The target is a universal stress protein, or possibly one domain of it. Its site combines a stretch of strand with neighbouring helices, and the binder is a nanobody.

Target sequence: MFKHLLVPTDGSALSKAAIQLAVKLAAESGAKVTGLHVIPEFRVLAYGTEMIADNEDRVIQAARHHADDYLAVITKAAAQAGVECNTIATNRAHPYDAIINVADEQECDLIVMASHGRSGMRALLLGSETQKVLTHSQIPVLVVRQPA

Starting nanobody: EVQLLESGGGLVQPGGSLRLSCAASGRTSRIFFMGWFRQAPGKGREFVATIYWYDGDTYYGDSVKGRFTISRDNSKNTAYLQMNSLRAEDTAVYYCAATEYYTSRYYDPGNYQYWGQGTQVTVSS

Computed backbone of the complex, before any changes:
Amino acid sequence: MFKHLLVPTDGSALSKAAIQLAVKLAAESGAKVTGLHVIPEFRVLAYGTEMIADNEDRVIQAARHHADDYLAVITKAAAQAGVECNTIATNRAHPYDAIINVADEQECDLIVMASHGRSGMRALLLGSETQKVLTHSQIPVLVVRQPA
Amino acid sequence: EVQLLESGGGLVQPGGSLRLSCAASGRTSRIFFMGWFRQAPGKGREFVATIYWYDGDTYYGDSVKGRFTISRDNSKNTAYLQMNSLRAEDTAVYYCAATEYYTSRYYDPGNYQYWGQGTQVTVSS
């Protein structure tokens, strides 16, 4: 069965539900989990390249603190369930691409993710990043939806 | 792309010291950890030390704690490994490594994306 689940999170309630399901599945099958938070790249149109680079460093440092908070959710859930857990945050422009690349690099065999992110429109069946993951993933994707 | 340029290896007597350096160039703004792994003949890459680039927190493998010190110079994008009280078992090729992953498993070589060419450290009488 599945051995290594990748669980993207953006701190939303729905991503927390995906974490709970992934940890439960992993506990039942003896799998491990990797929680992933994708830190958005920030680009600042400014005079001179030094300002751009300096702002990116400060934004990345601040975003690291948010990543710790979001990833703590899966760390705590995994510890309570006796599931082996790794956490990764990485800076990328496109969350779906980071999800695909991390799944490959970490040899994950299942992605468990929310249907929508923090700003997703409930009227849509799937958020844009989830649609892109489904389009590009070479491994199964389990999509967690909010009950109707 | 990130490139890592290593220096500082060599031959040293037991109890001696060496200092390794590793300069990073290219797109370094995404690097979260930079450090060293080592590989003795017939063995896998062993975690030696790493540093979290933005706040300077340091992490060490059990076999080198108290003897090795990792440090950084942000202005030069360079990490340093001060190796003291060297022993024969420290003989290995030392690889500088860096990762764009902010990871709870900073000791796992599988989480490091960029690697230097390696520098030989030999501890013999």
């Amino acid at each position: 069965m599945f051995k290594h689940l990748l669980v993207p999170t953006d701190g939303s309630a729905l991503s927390k539900a995906a974490i709970q399901l992934a940890v439960k599945l992993a506990a039942e099958s003896g799998a491990k989990v990797t929680g992933l938070h994708v830190i958005p790249e920030f680009r600042v149109l400014a005079y001179g390249t030094e300002m751009i680079a300096d702002n990116e460093d400060r934004v990345i440092q601040a975003a690291r603190h948010h990543a710790d908070d979001y990833l703590a959710v899966i760390t705590k859930a995994a510890a309570q369930a006796g599931v082996e857990c790794n956490t990764i945050a990485t800076n990328r422009a496109h969350p779906y691409d980071a999800i695909i690349n991390v799944a490959d690099e970490q040899e994950c065999d299942l992605i468990v993710m929310a249907s929508h992110g923090r700003s997703g429109m409930r009227a849509l069946l799937l958020g844009s990043e989830t649609q892109k993951v489904l389009t590009h993933s070479q491994i199964p994707v389990l999509v967690v939806r909010q009950p109707a | 792309e990130v490139q890592l340029l290593e220096s500082g290896g060599g031959l040293v007597q037991p109890g001696g010291s060496l200092r390794l350096s590793c300069a990073a160039s290219g797109r370094t703004s995404r690097i979260f950890f930079m450090g060293w792994f080592r590989q003795a003949p017939g063995k896998g890459r062993e975690f030696v030390a790493t540093i979290y680039w933005y706040d300077g927190d340091t992490y060490y493998g059990d076999s080198v704690k108290g003897r090795f010190t990792i440090s950084r110079d942000n202005s030069k994008n360079t990490a340093y490994l001060q190796m003291n009280s060297l022993r024969a078992e420290d003989t290995a090729v030392y690889y500088c490594a860096a990762t764009e992953y902010y990871t709870s498993r900073y000791y796992d070589p599988g989480n490091y994306q960029y690697w230097g060419q390696g520098t030989q450290v030999t501890v013999s009488s």

Numbering runs sequentially along each chain rather than by an antibody scheme, and substitutions always belong to the binder. The target's strand residues run from N86 to R92, with the helical residues I60, R64, D68, V102, E105 and Q106 nearby. All structures and outcomes here are computed, not measured in an assay.

## Candidate 1

Can you tell me whether Y101L+G110R compromises predicted binding? Yes, it does. In CDR3, Y101 rests against target I88 and V102 and hydrogen-bonds to E105. Leucine keeps I88 and reaches T90 but loses V102 and the hydrogen bond, plausibly because it is shorter and has no hydroxyl. R110 only grazes target E107. The starting design remains the running best.

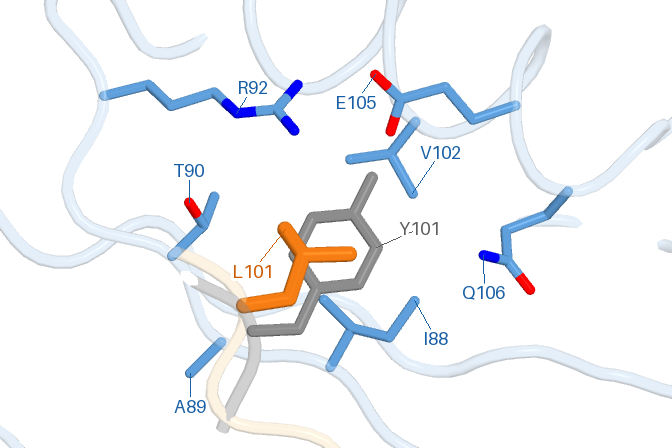
Y101L near target I88, V102 and E105, with the old side chain gray, the new one orange and target residues blue. Dashes in these pictures mark polar contacts in a single prediction; the description keeps to bonds found in a majority of the models.

## Candidate 2

Is the D55E+Y101V variant predicted to hold the target more tightly? Seemingly not; its grip loosens greatly, and it cannot be placed reliably. D55, in CDR2, has no lasting contact to lose, so suspicion falls on valine, probably too short to span target I88, V102 and E105.

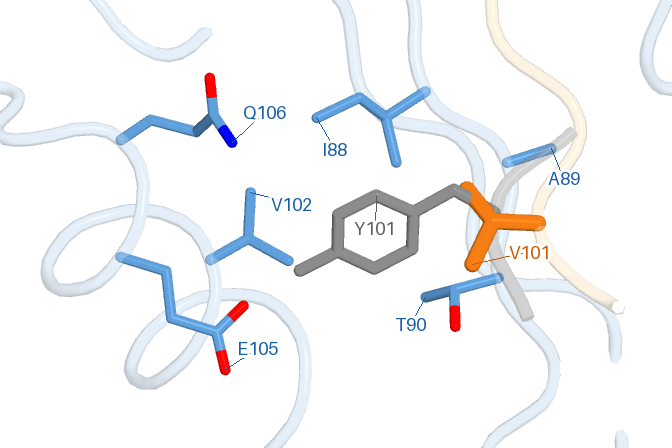
Y101V beside target I88, V102 and E105.

## Candidate 3

How does E100V+Y102H affect the computed favourability of binding? It drops steeply, leaving no trustworthy pose. E100 forms a salt bridge with target R92, which valine cannot do. Y102 lies against target A89 and hydrogen-bonds to D68, a reach the shorter histidine may lack. Either loss could be responsible.

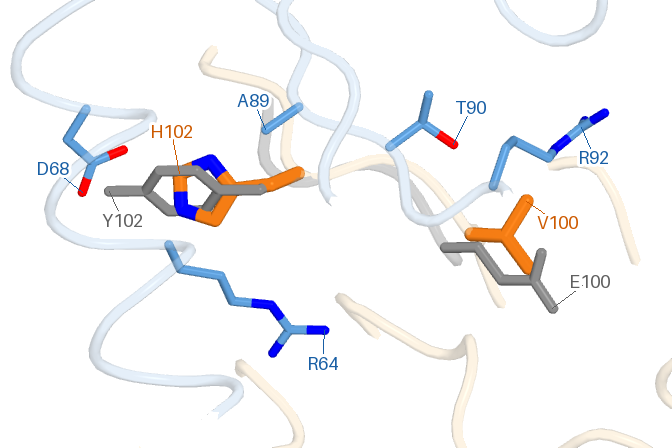
Y102H and E100V near target D68, A89 and R92.

## Candidate 4

How would Y101R+R105G change modelled engagement with the target? It weakens it severely, and the pose becomes uncertain. Arginine at 101 brings a charge to greasy target I88 and V102. Glycine at 105 gives up a salt bridge to target E84 and contact with N86, and may make CDR3 floppier.

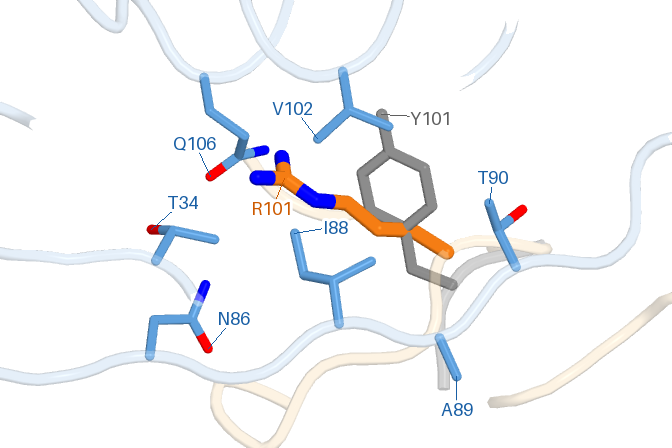
Y101R, with the variant laid onto the earlier pose, near target I88 and V102.

## Candidate 5

Would you expect Y54F+E100T to loosen the binder's hold? Yes, the predicted hold loosens. The CDR2 ring at 54 moves from target Q61 to D57 and I60, while T100 loses the R92 salt bridge and the backbone hydrogen bond to T90.

The binder's Y101 also lets go of target V102 and E105, and its Y102 loses the hydrogen bond to D68. New contacts from binder S29, F32 and Y52 to the helix apparently cannot compensate.

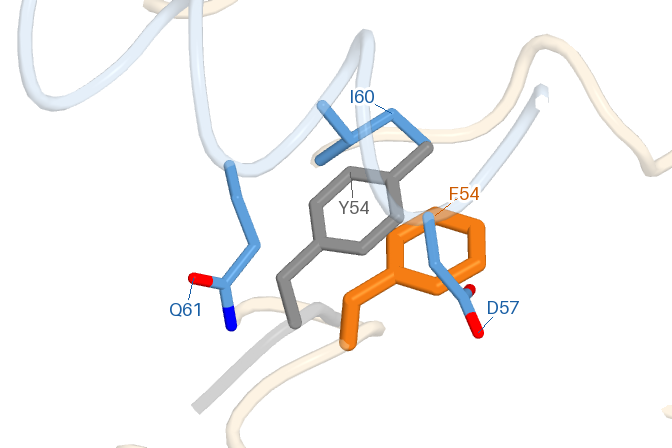
Y54F beside target D57, I60 and Q61.

## Candidate 6

How would you characterise the effect of Y52N+Y102M? It is neutral: predicted binding is about the same, and the running best stands. N52 abandons the tyrosine's contact with target R64. M102 loses the D68 hydrogen bond but lies against R64 and A89, keeping the backbone pairing with A89.

Binder N111 gains a hydrogen bond to target N86, while binder E100 loses its bond to T90. A long, nonpolar side chain seems able to stand in for the ring at 102.

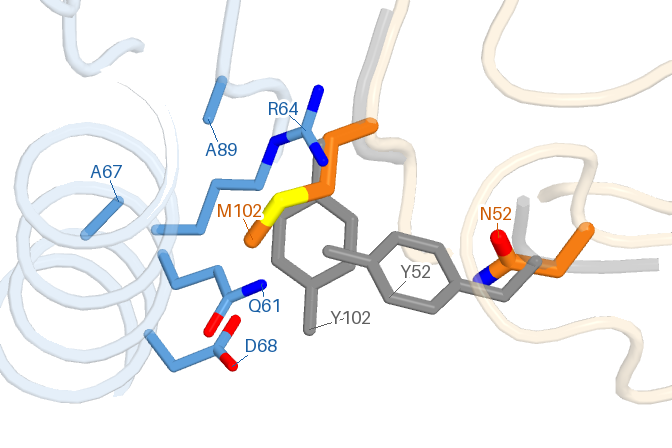
Y102M and Y52N near target R64, D68 and A89.

## Candidate 7

Does R30Q+Y101M compromise predicted binding? Yes, badly, and no dependable pose emerges. Glutamine in CDR1 removes both a salt bridge to target E41 and a like-charge encounter with R92. Methionine at 101 is greasy enough for target I88 and V102, but lacks the flat ring and the hydroxyl that meets E105, which may be the greater loss.

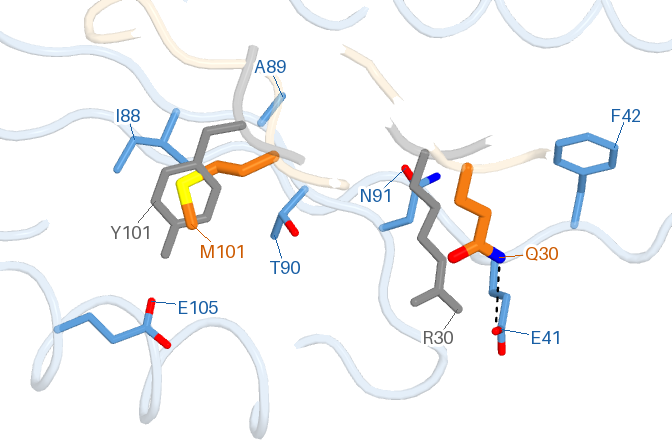
Y101M and R30Q near target E41, I88 and E105.

## Candidate 8

Does the Y102Q+N111L variant hold on more tightly? Seemingly not; the modelled grip loosens and the binder sits differently. Q102 leaves target A89 for L71, A72 and T75, hydrogen-bonding to the helix backbone at D68 and A72. L111 loses the hydrogen bond to target Q106 and merely brushes N86. The new arrangement appears a poor trade for the original strand pairing.

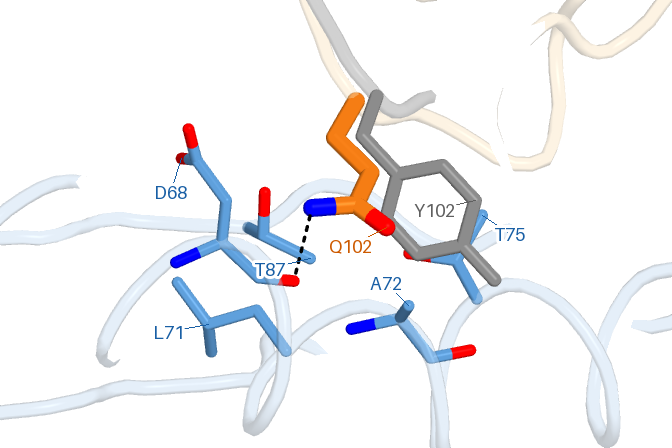
Y102Q, with the old binder laid onto the new pose, near target D68, L71, A72 and T75.

## Candidate 9

What does Y102R+S104H do to the computed favourability of binding? It falls sharply, and the binder's placement is unresolved. S104 hydrogen-bonds to target N86 and T87, close against the strand, where histidine may be too bulky. Arginine at 102 could in principle pair with target D68, but would also bring its charge near R64.

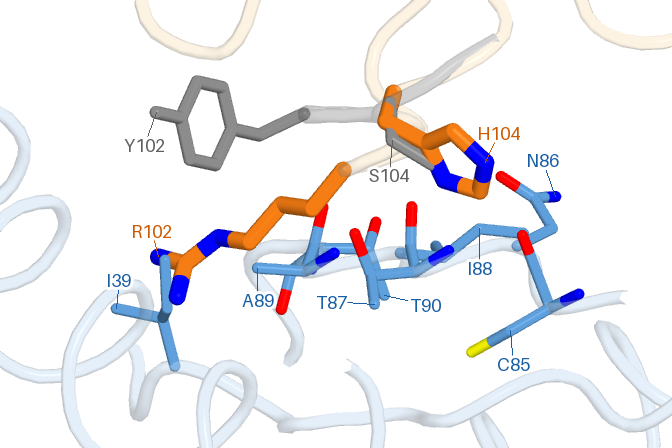
S104H and Y102R, with the variant laid onto the earlier pose, near target N86, T87 and A89.

## Candidate 10

How would R30G+G110R change predicted engagement? It strengthens it, and this candidate becomes the running best. G30 gives up the salt bridge to target E41 and just skims I60, but the like-charge encounter with R92 is gone too. That relief, or a more flexible CDR1, may help. R110 only brushes target Q106, as glycine did, so the contacts do not settle which substitution matters.

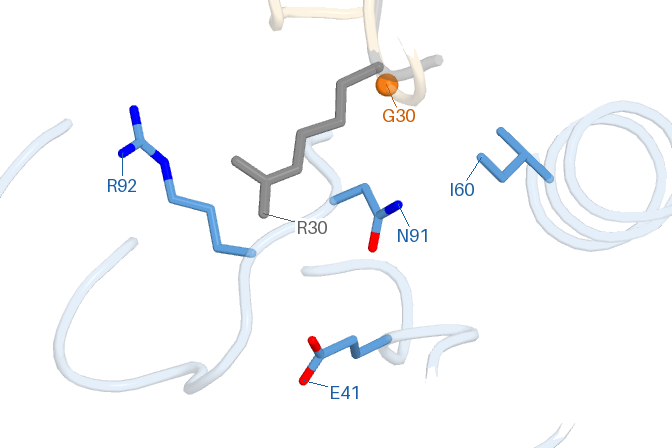
R30G near target E41, I60 and R92.

## Candidate 11

Would you expect Y101K+T103D to loosen the hold? Yes, the predicted hold loosens drastically, with no credible pose. Lysine replaces a ring that now covers target I88, T90 and V102. T103 hydrogen-bonds to target N86 and the T87 backbone, and aspartate there would press a charge against the strand. Both charges may be costly to bury.

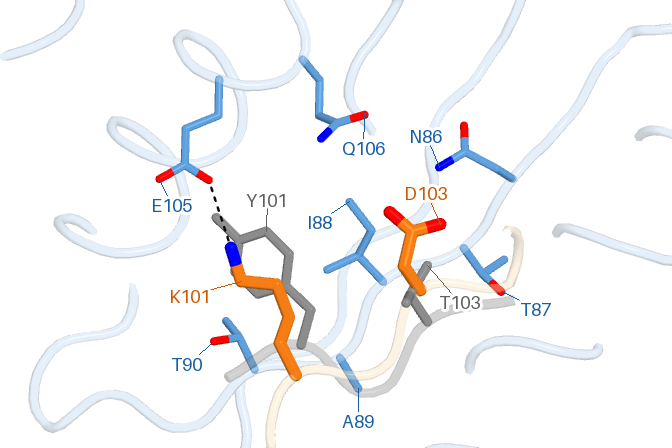
Y101K and T103D near target N86, T87, I88 and E105.

## Candidate 12

What is the character of S104P+Q113N? It is strongly unfavourable: predicted binding suffers and the pose is in doubt. Proline has neither the backbone NH nor the hydroxyl that serine offers for hydrogen bonding along target N86 and T87. Q113 only grazes target E105, making proline the likelier cause.

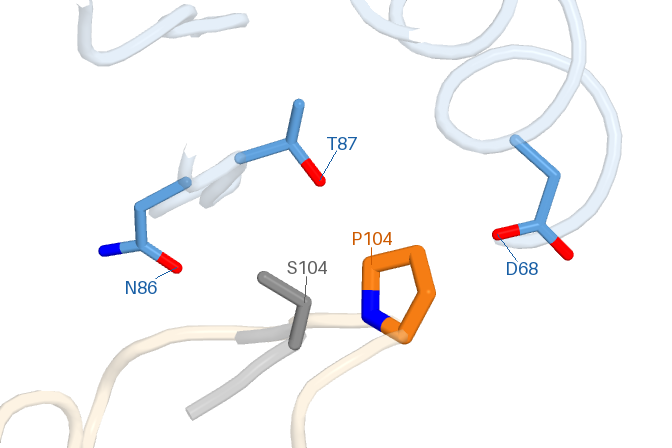
S104P beside target N86 and T87.

## Candidate 13

Can you tell whether G30A+Y102D compromises predicted binding? It does, severely, and the binder finds no settled position. Alanine adds just a methyl group where glycine skims target I60. Aspartate at 102 removes the ring lying against target R64, D68 and A89, and probably repels the acidic D68.

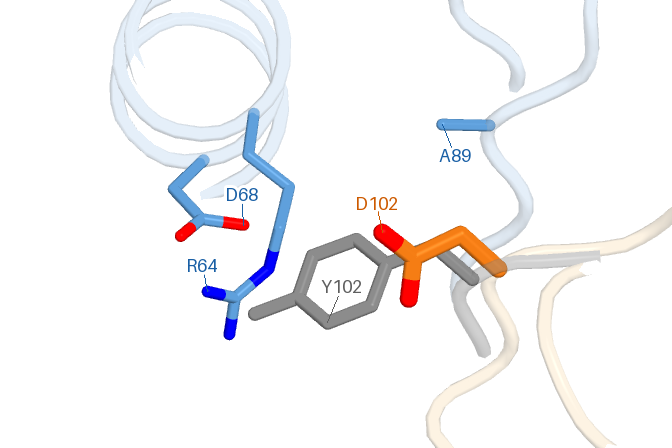
Y102D near target R64, D68 and A89.

## Candidate 14

Does the D57E+R105T variant grip more tightly? Seemingly yes: predicted binding improves, giving a new running best. Binder position 57, in CDR2, has no lasting contact before or after. T105 exchanges the salt bridge to target E84 for a hydrogen bond to N86, which it still rests against.

Binder Y101 now also leans on target E105, and binder T103 on I88. A compact, strand-favouring threonine may seat CDR3 better, though its effect is not isolated.

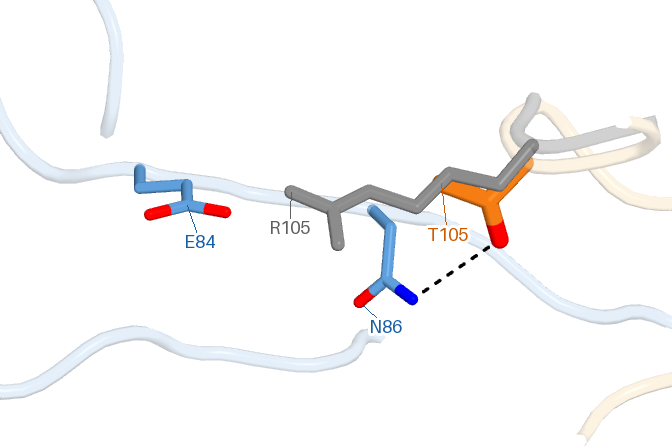
R105T beside target E84 and N86.

## Candidate 15

How is the computed favourability of binding affected by Y52S+T103Y? It goes far down, with no reliable pose. Serine removes the ring that meets target R64, although candidate 6 tolerates losing that contact. The likelier problem is tyrosine crowding the place where T103 touches target I88 and hydrogen-bonds to the T87 backbone.

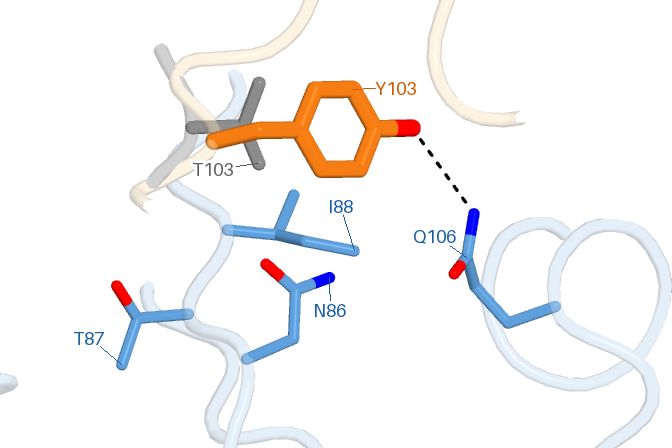
T103Y near target N86, T87, I88 and Q106.

## Candidate 16

How would F33Y+Y54F change modelled engagement? It leaves it essentially unchanged, so neither substitution is carried forward. Position 33, in CDR1, makes no steady contact with either ring. F54 keeps target I60 and adds Q61, suggesting that the hydroxyl at 54 is dispensable and that candidate 5 suffers more from E100T.

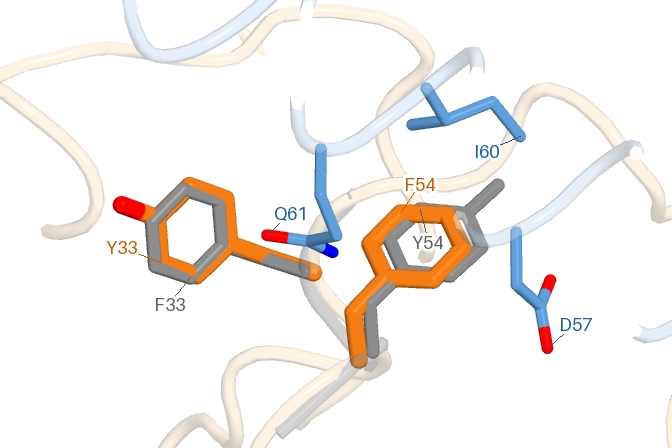
Y54F and F33Y, shown with target D57, I60 and Q61.

## Candidate 17

Would you expect F33Y+R110V to loosen the hold? No, the predicted hold tightens, and this candidate becomes the running best. Y33 again has no steady contact. R110, by now in a salt bridge with target E107, also sits near the positive K32. Valine removes both interactions and lightly touches target E105 and Q106, while binder Y101 stops leaning on E105 but keeps its hydrogen bond. Relief of repulsion is a plausible explanation, though a contribution from F33Y remains possible.

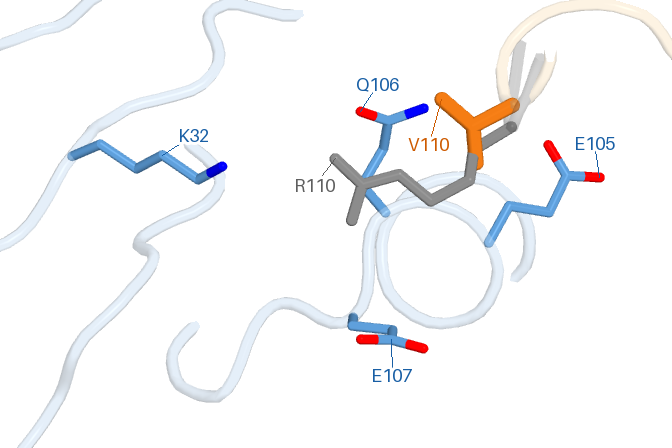
R110V near target K32, E105, Q106 and E107.

## The resulting design

Candidate 17 is the overall best, with a confidently modelled interface and far better predicted binding than the start. It carries R30G+F33Y+D57E+R105T+G110V.

Final nanobody: EVQLLESGGGLVQPGGSLRLSCAASGRTSGIFYMGWFRQAPGKGREFVATIYWYDGETYYGDSVKGRFTISRDNSKNTAYLQMNSLRAEDTAVYYCAATEYYTSTYYDPVNYQYWGQGTQVTVSS

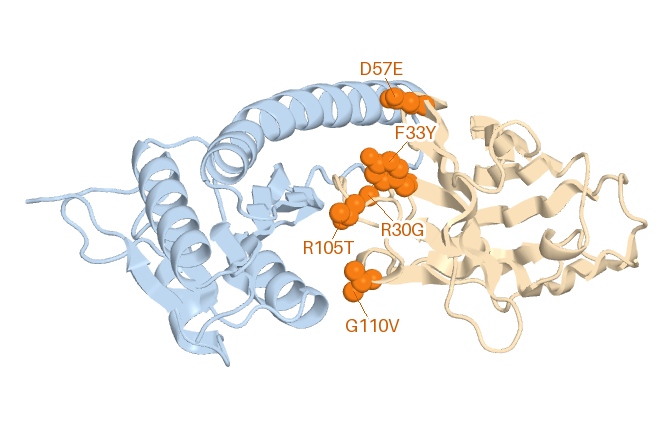
The whole final complex, with the target pale blue, the binder pale orange and side chains that differ from the start as orange spheres.

What does this target want? The predictions favour a CDR3 that pairs with the target strand, binder 102 with A89 and binder 104 with T87. They favour an acid at 100 for target R92, and tyrosine at 101 to cover I88, T90 and V102 while hydrogen-bonding to E105. Position 102 suits tyrosine, or methionine in one pairing, against target R64 and A89. Small hydroxyl-bearing residues suit 103 to 105, and asparagine at 111 meets target Q106.

Along the target helix, binder F32, Y52 and Y54 lay rings against I60, Q61 and R64, while binder S29 bonds to E56 and D55 pairs with R64.

Substitutions always come in pairs here, so individual verdicts remain inferences. Still, the predictions argue against replacing Y101, putting charge at 102 or 103, or putting bulk or proline at 103 and 104. They also favour doing without peripheral arginines at 30, 105 and 110, even at the price of their salt bridges.